User: The target is a plasmid mobilization protein from Streptomyces.

Target sequence: MIAVRFTAEEKAEIIAAAARRRVYPSGFLGTAGLTAARGSAAPLDSNEQLDAAIDELATLRAQISRVGNNINQIAYIYNSGGQPRPGQLDHALKTLVRTLAVVDTAAHELVRKRV

Starting binder: DDKEKVKIAISLLEEVKKAMQDSIEYYYESIEELKENEENPEEPVAILEGFAEDFSKIEDKAQEIIELLEKLL

Backbone model:
């Protein structure tokens, strides 16, 4: 038997993590400890890895959209101040639009695999 | 066939990285031109540095996704 001491806050964190995975805290700790001793994270199967990649593509798309919105605001400020808009602003916006299309195509390829 | 679709997605993400890298290079060339030619380059330089930083973060995220997808090969 191996015993481990946790603070009340650490115990609460472990219980919450185990609950999210629908396992008992002891099972969660046992798996986490063995994974660490073996030098690897718990392995994801192929469908879980694919789902993670699709989720990260959605995150990337959102990041590109946020950057595009910020650049649009900068372009508006230049126009409102009577200054000519630098070509670098137009380049950035066009590049991001093209990049969104590429990301959408990549996501579409991976989603079709799952059907 | 399934691995082929993953390779296609990786290739598309490599296009994203290349577009970010080329844009960052262009913005730093523009920054150097501003510093050489403008008396008050500080504001437009800061804006372009922001673009380069944002594009670098997009590049980094694309690379992270490529690494996730490579585990499927």
């Amino acid at each position: 038997m191996i015993a481990v001491r946790f603070t009340a806050e650490e115990k609460a964190e472990i219980i919450a993590a185990a609950a999210r995975r629908r396992v008992y805290p002891s099972g969660f700790l046992g798996t986490a400890g063995l994974t660490a001793a073996r030098g690897s994270a718990a392995p994801l199967d192929s469908n879980e890895q694919l789902d993670a990649a699709i989720d990260e593509l959605a995150t990337l798309r959102a990041q590109i959209s946020r950057v595009g919105n910020n650049i649009n605001q900068i372009a508006y400020i230049y126009n409102s101040g009577g200054q000519p808009r630098p070509g670098q602003l137009d380049h950035a916006l066009k590049t991001l639009v093209r990049t969104l299309a590429v990301v959408d195509t990549a996501a579409h390829e991976l989603v079709r695999k799952r059907v | 066939d399934d691995k082929e679709k993953v390779k296609i997605a990786i290739s598309l993400l490599e296009e994203v990285k290349k577009a970010m890298q080329d844009s960052i290079e262009y913005y730093y060339e523009s920054i150097e031109e501003l510093k050489e030619n403008e008396e008050n380059p500080e504001e437009p330089v800061a804006i372009l540095e922001g673009f380069a930083e944002d594009f670098s973060k997009i590049e980094d995220k694309a690379q992270e996704i490529i690494e996730l997808l490579e585990k499927l090969l």

Nothing here is measured in the lab: all structures and effects on binding are computed.

The first variant mutates the binder with S30G and I65R. Ser30 hydrogen-bonds to the target's Gln88, and Ile65 rests on its Glu56, Leu57 and Leu60. Which way does binding move?

Model: Predicted binding deteriorates sharply, and the starting binder remains the working design. The variant has no reliable placement on the target. Arginine may bring charge into a leucine-lined patch, while glycine gives up a hydrogen bonding side chain and can loosen a helix.

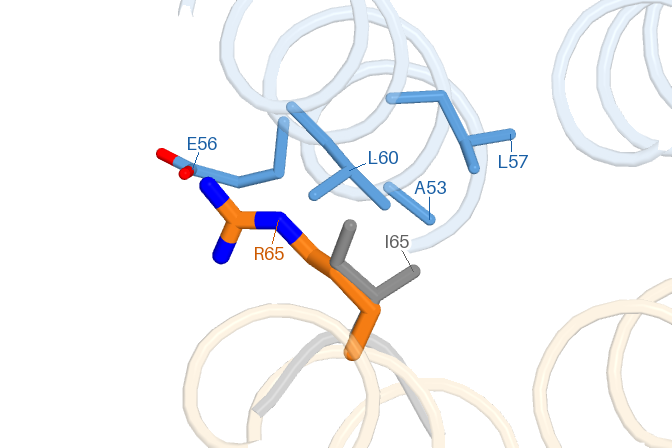
I65R laid onto the earlier design's pose, with the old side chain gray, the new one orange, and the target's Ala53, Glu56, Leu57 and Leu60 blue. The close-ups each come from a single predicted structure, whose polar contacts are dashed; the description keeps to bonds found in a majority of the models.

User: Tyr27 lies against the target's Gln88, His91 and Ala92, hydrogen-bonding to the Ala92 backbone. Does Y27N hold on as well?

Model: Yes, about as well in the model, though it is not adopted. Asn27 hydrogen-bonds to the target's Gln88, and binder Glu33 gains a salt bridge with Arg85. These polar contacts may offset the lost ring packing.

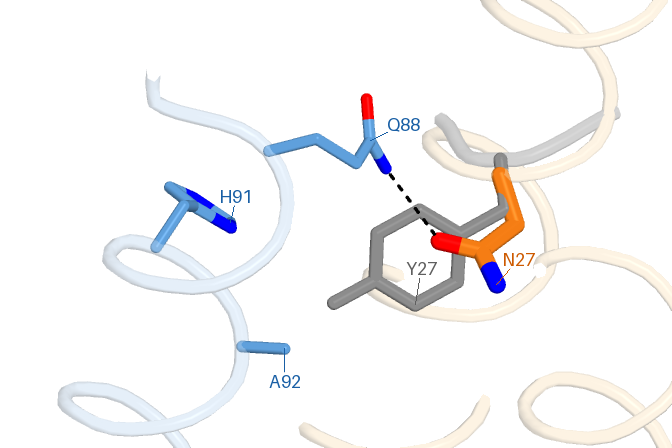
Y27N beside the target's Gln88, His91 and Ala92.

User: Ala19 only grazes the target's Thr95, Arg98 and Thr99, while Phe51 sits against its Ile71, Leu89 and Ala92. Do A19L and F51L together strengthen binding?

Model: Yes, predicted binding is stronger, and this becomes the working design. Leu19 reaches the target's Arg98, which also forms a salt bridge with binder Glu15. Leu51 keeps the partners phenylalanine had. Filling the space at 19 may help, as may a slimmer hydrophobic residue at 51, but their effects cannot be separated.

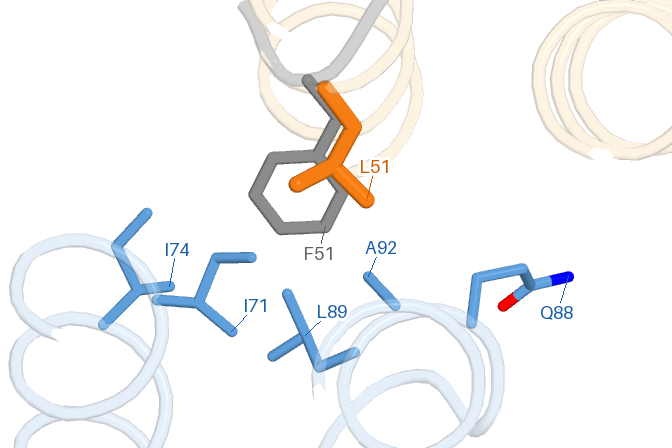
F51L among the target's Ile71, Leu89 and Ala92.

User: What direction does binding take with D2S and L12V? Asp2, in the opening loop, now has no stable contact, and Leu12 in the first helix covers the target's Val102, Thr105 and Ala106.

Model: It falls steeply in the prediction, so both are discarded. Ser2 touches the target's Lys113 and Val12 keeps the same neighbors, though binder Leu51 loses Leu89. That hardly explains the size of the drop. Valine's shorter reach and weaker preference for helices might contribute.

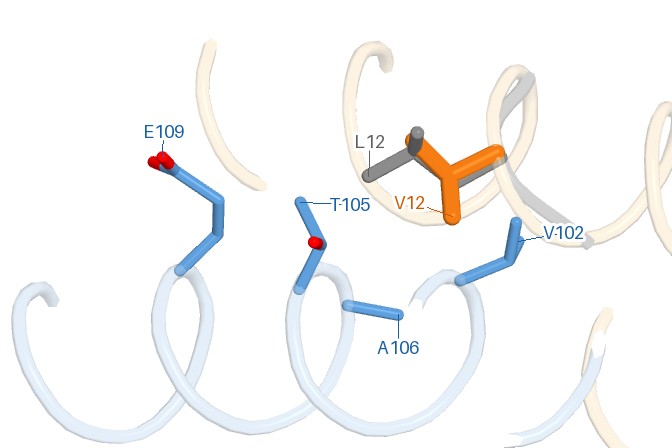
L12V facing the target's Val102, Thr105 and Ala106.

User: Phe55, in the second helix, nestles against the target's Ala92, Thr95 and Leu96. Does F55Y keep the same grip?

Model: No, the modelled grip is much weaker, and Phe55 stays. Tyr55 touches the target's Val67, Ala92 and Leu96 and hydrogen-bonds to the Ala92 backbone, but binder Tyr27 loses Gln88 and His91. The hydroxyl probably fits poorly in this largely nonpolar site and disturbs the neighboring packing.

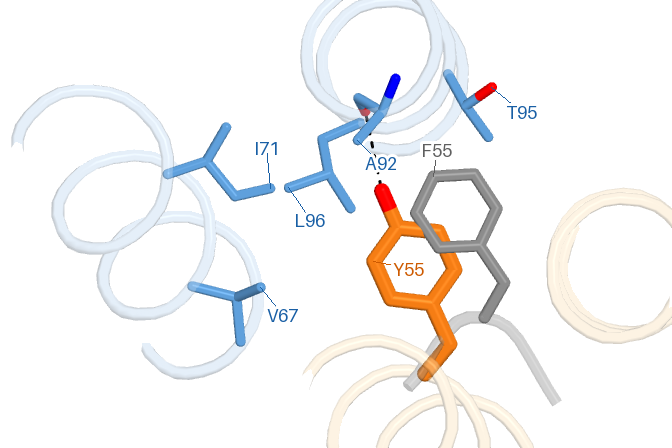
F55Y near the target's Val67, Ala92, Thr95 and Leu96.

User: Lys57 just brushes the target's Gln63, and Leu68 leans on its Ala53 and Glu56. Is binding stronger with K57N and L68N?

Model: No, it is predicted to stay roughly level, and the working design is unchanged. Asn57 still only skims the target's Gln63, and Asn68 has no lasting contact. Both positions appear peripheral, since even losing the leucine's packing costs little.

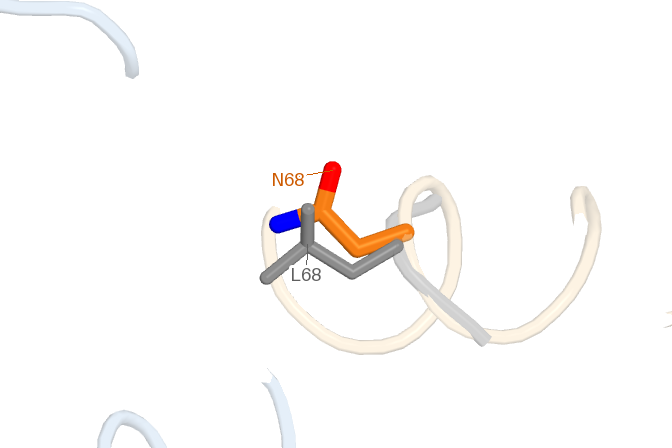
L68N with the old binder laid onto the new pose and no target residue close enough to draw.

User: Tyr27 packs against the target's Gln88, His91 and Ala92, with hydrogen bonds to His91 and the Ala92 backbone. Lys57 is marginally in touch with its Gln63. Where do Y27F and K57G take binding?

Model: Downward, by the prediction, so neither is kept. Phe27 retains only the target's Ala92, and binder Leu51 loses Leu89 and Ala92. The Gly57 backbone hydrogen-bonds to the target's Gln63. Since asparagine was tolerated at 27, the missing ability to hydrogen-bond there is a plausible cause, although glycine may also weaken the second helix.

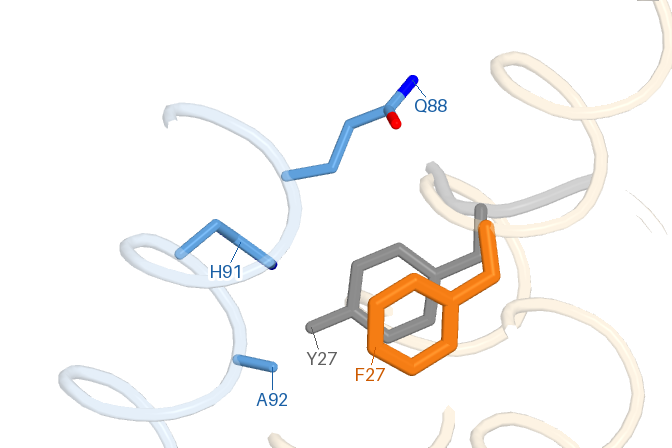
Y27F next to the target's Gln88, His91 and Ala92.

User: Now pair Y27F with E15Q, so that the same tyrosine changes along with Glu15, which forms a salt bridge with the target's Arg98. Does the binder hold on as before?

Model: No, it is expected to hold far less well, and the pair is rejected. Gln15 loses the salt bridge and scarcely reaches the target's Val102, while Phe27 again touches only Ala92. Binder Ser23 gains hydrogen bonds to the target's His91 and Thr95, apparently too little to compensate. The deeper fall than with K57G suggests that the charge at 15 matters.

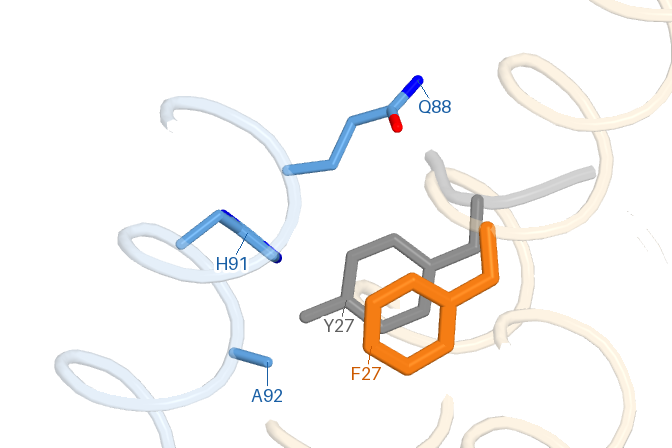
Y27F, here paired with E15Q, by the target's Gln88, His91 and Ala92.

User: Ile47 contacts the target's Ile74 and Tyr78, and Ile58 its Gln63 and Ile64. Do I47F and I58Y tighten binding?

Model: No, computed binding becomes much weaker, so both isoleucines stay. Phe47 trades the target's Tyr78 for Leu89, and Tyr58 adds Leu60 and a hydrogen bond to the Gln63 backbone. Meanwhile binder Leu51 loses the target's Leu89, and binder Ile65 loses Leu60. The larger rings may crowd out their neighbors.

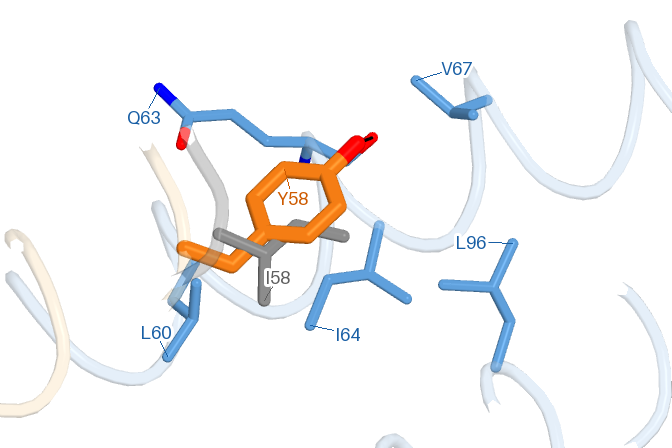
I58Y among the target's Leu60, Gln63, Ile64, Val67 and Leu96.

User: How does binding shift with L51A and L68Y? Leu51 meets the target's Ile71, Leu89 and Ala92, and Leu68 its Ala53 and Glu56.

Model: Predicted binding declines, and the variant is set aside. Ala51 hardly reaches the target's Ile71, probably leaving a hydrophobic gap. Tyr68 spreads over the target's Gln49, Ala52 and Ala53, while binder Leu72 loses Ser46 and Leu50. Either mutation could account for the decline.

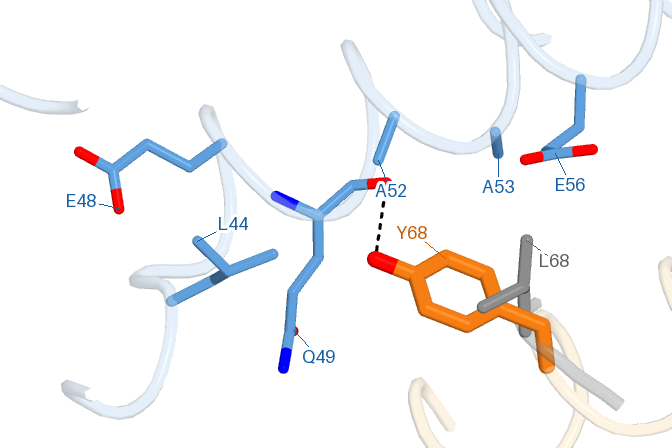
L68Y near the target's Gln49, Ala52, Ala53 and Glu56.

User: Met20 rests on the target's Thr99, and Leu69 on its Ala53 and Leu110. Is the hold preserved with M20V and L69W?

Model: No, the predicted hold is looser, so neither carries forward. Val20 all but loses the target's Thr99. Trp69 keeps the old contacts and adds the target's Leu57, while binder Tyr27 loses its hydrogen bond to His91. Valine may be too short, or tryptophan bulky enough to shift the helices.

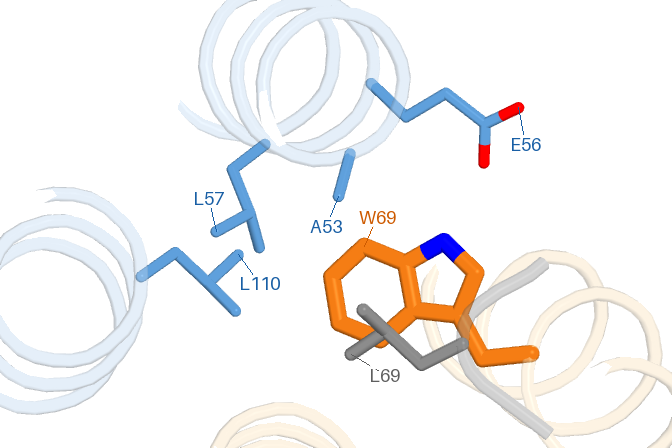
L69W beside the target's Ala53, Leu57 and Leu110.

User: Asp54 lies against the target's Val67. Does D54L strengthen the interaction?

Model: No, the interaction is predicted to be far weaker, and Asp54 stays. The binder takes up a different pose, with Leu54 on the target's Leu96. An acidic residue at 54 may help set the binder's orientation by preferring to face water, whereas leucine invites another way of packing.

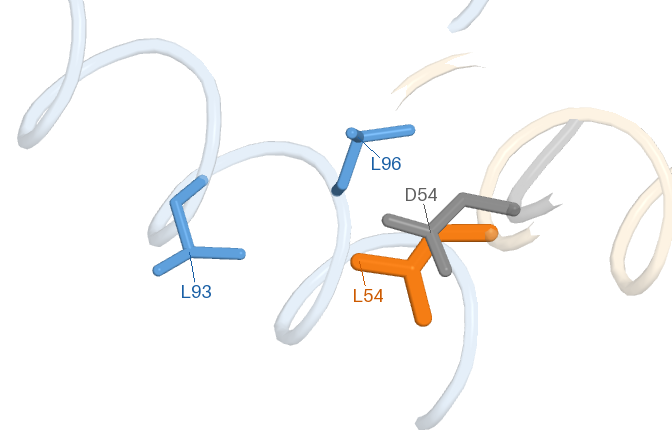
D54L near the target's Leu93 and Leu96, with the old binder laid onto the new pose.

User: Lys5, at the start of the first helix, sits close to the target's Arg112, which is also positive. Which way does K5P move binding?

Model: Upward: modelled binding improves, and K5P joins A19L and F51L in the working design. Pro5 packs against the target's Glu109 and Lys113. Binder Asp2 and Val6 also engage Lys113, and binder Ala9 reaches Ala106, though binder Leu51 loses Leu89. Removing the repulsion probably lets this end settle closer. Proline disrupts the middle of a helix but is often comfortable in its first turn.

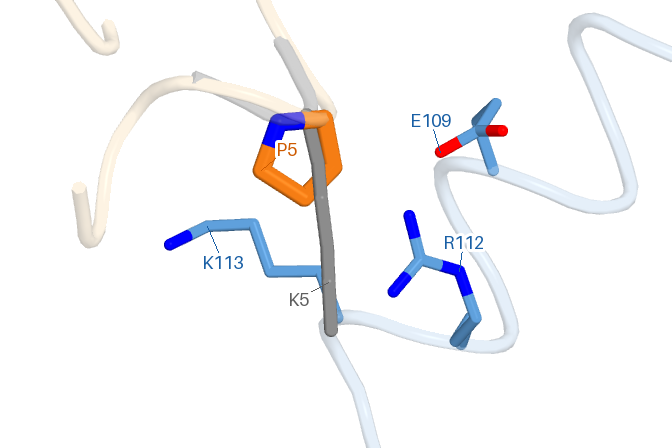
K5P by the target's Glu109, Arg112 and Lys113.

User: Phe55 contacts the target's Ala92, Thr95 and Leu96, and Leu72 its Ser46, Gln49 and Leu50. With F55D and L72A, does the binder hold on just as well?

Model: No, less well according to the model, so both are dropped. Asp55 makes only glancing contact with the target's Leu96, and Ala72 is left with a backbone hydrogen bond to Gln49. Binder Tyr27 also loses the target's Gln88 and its hydrogen bond to His91. Both mutations remove hydrophobic packing, and aspartate likely suits the nonpolar site at 55 poorly.

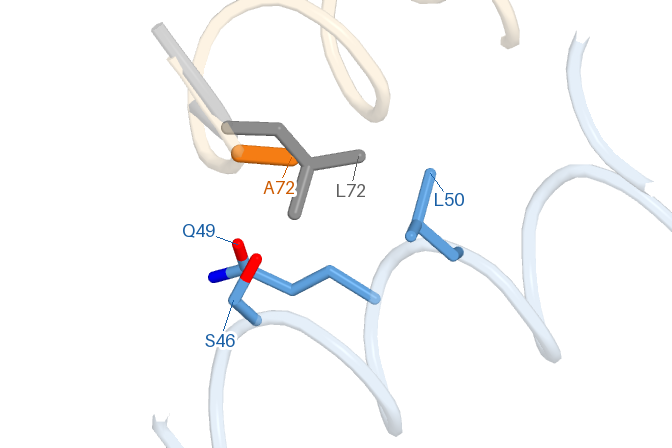
L72A opposite the target's Ser46, Gln49 and Leu50.

User: Pro5 touches the target's Glu109 and Lys113, and Phe55 its Ala92, Thr95 and Leu96. Do P5K and F55K make binding stronger?

Model: No, predicted binding is far weaker, with no dependable pose, and the working design stands. P5K undoes an earlier gain. However, designs with Lys5 were placed on the target before, which points to the charge at 55 as an additional problem.

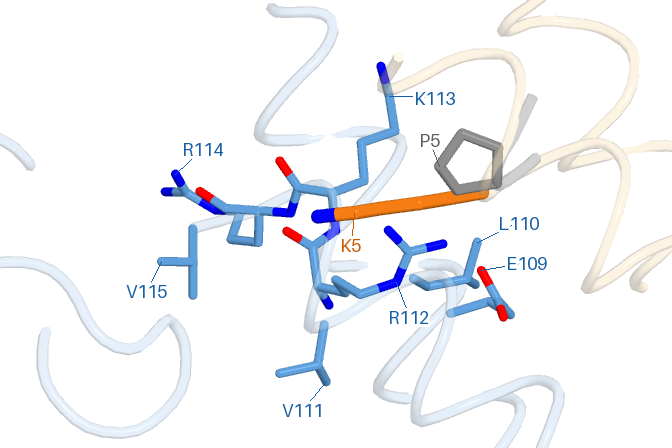
P5K laid onto the earlier design's pose, near the target's Glu109, Arg112 and Lys113.

User: Glu15 pairs with the target's Arg98 and touches its Val102. What does E15I do to binding?

Model: It lowers computed binding, so Glu15 stays. Ile15 cannot form the salt bridge and only grazes the target's Val102. Binder Tyr27 and Ser30 also lose packing against the target's Gln88. This single mutation supports the idea, raised by E15Q, that a negative charge opposite Arg98 is valuable.

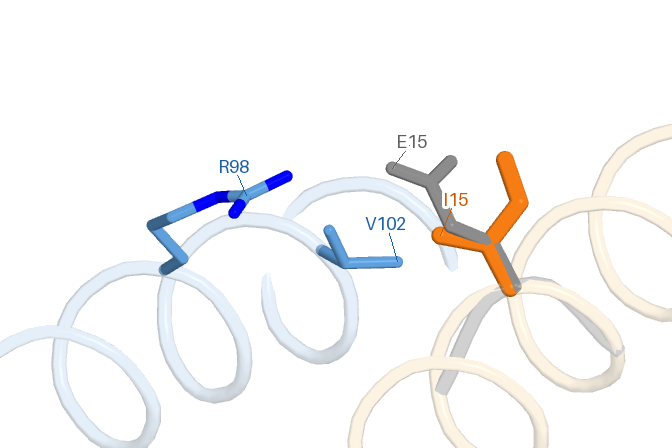
E15I facing the target's Arg98 and Val102.

User: Does D54E hold the target as well as Asp54 does, with its contact to the target's Val67?

Model: Yes, the prediction is about the same, and the working design keeps aspartate. Glu54 still touches the target's Val67. Set beside D54L, this suggests that charge or polarity counts for more here than exact length.

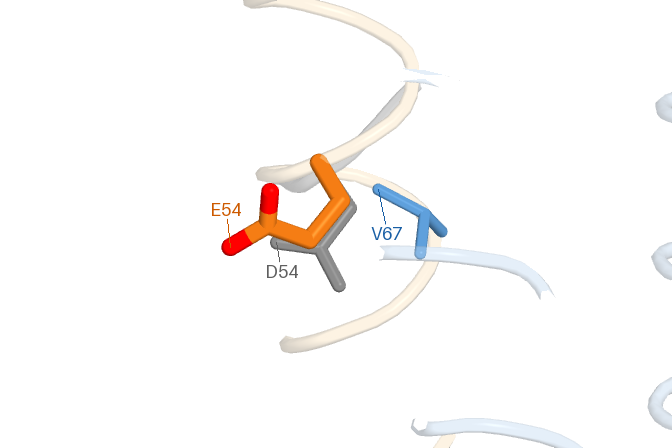
D54E beside the target's Val67.

User: Leu48 touches the target's Gln88, and Ile65 its Glu56, Leu57 and Leu60. Do L48N and I65L firm up binding?

Model: No, modelled binding stays roughly where it was, and neither is adopted. Asn48 keeps the target's Gln88, and Leu65 keeps the old partners and adds Ala53, while a little packing is lost elsewhere. Position 48 seems to accept a polar residue, and 65 a similarly sized hydrophobic one.

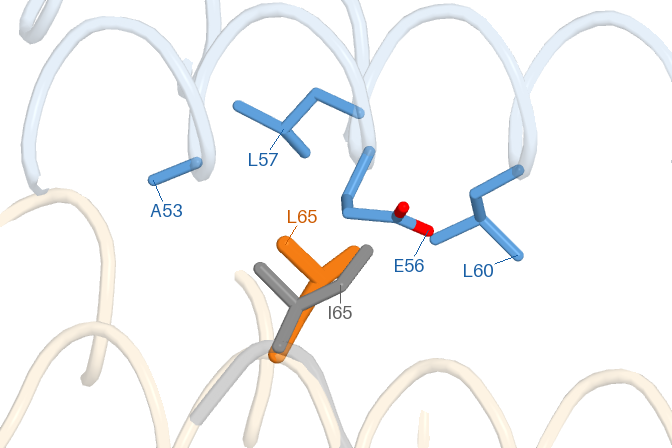
I65L against the target's Ala53, Glu56, Leu57 and Leu60.

User: Leu51 now sits against the target's Ile71 and Ala92. In which direction does L51Y send binding?

Model: Downward in the prediction, so Leu51 stays. Tyr51 touches the same target residues, so the contacts do not explain the loss. Its extra bulk or its hydroxyl may be awkward in this hydrophobic spot.

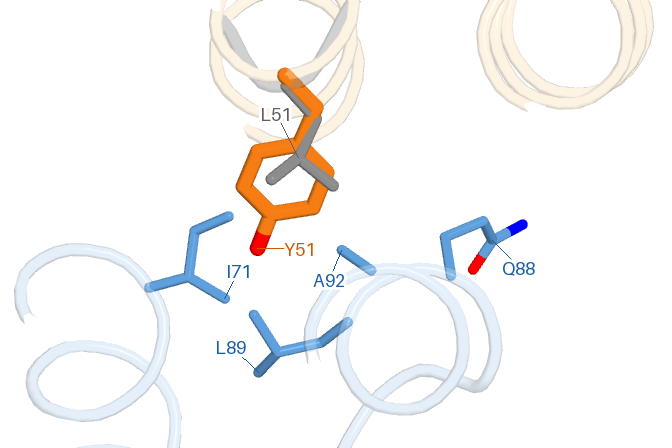
L51Y among the target's Ile71, Gln88, Leu89 and Ala92.

User: Which design is best overall, and what does this target want from a binder?

Model: The best carries K5P, A19L and F51L. It is predicted to bind far better than the starting design, with a confidently modelled interface.

Final binder: DDKEPVKIAISLLEEVKKLMQDSIEYYYESIEELKENEENPEEPVAILEGLAEDFSKIEDKAQEIIELLEKLL

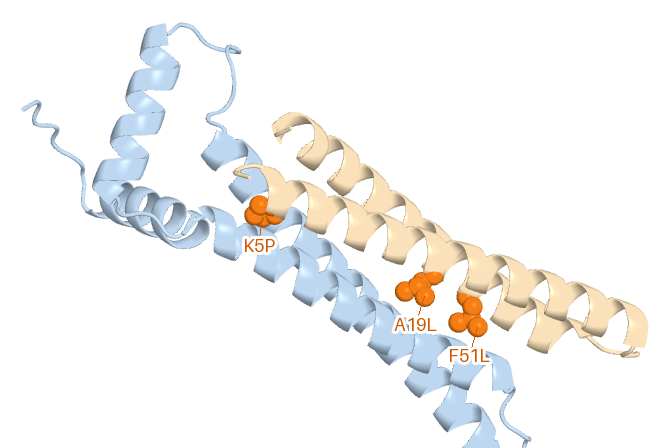
The whole final complex, with the target pale blue, the binder pale orange, and side chains that differ from the start as orange spheres.

The predictions favor two helices presenting well-fitted hydrophobic side chains. The clearest preference is for Phe55 against the target's Ala92, Thr95 and Leu96, with Leu51 nearby on its Ile71 and Ala92. Binder Leu12, Leu19, Met20, Ile47, Ile58, Leu69 and Leu72 extend this surface, with isoleucine or leucine at 65, although the evidence for each comes from paired mutations.

Around that core, they favor glutamate at 15 opposite the target's Arg98, a side chain able to hydrogen-bond at 27 near its Gln88 and His91, and an acidic residue at 54. At 5, proline is preferred to a positive charge beside the target's Arg112. Binder positions 48, 57 and 68 appear to tolerate asparagine.

The predictions argue against a hydroxyl or charge at 55, tyrosine at 51 and leucine at 54. Less certainly, they disfavor arginine at 65, glycine within the helices, shrinking the main hydrophobic residues, and bulky rings at 47, 58 and 69, where a new contact may come at a neighbor's expense.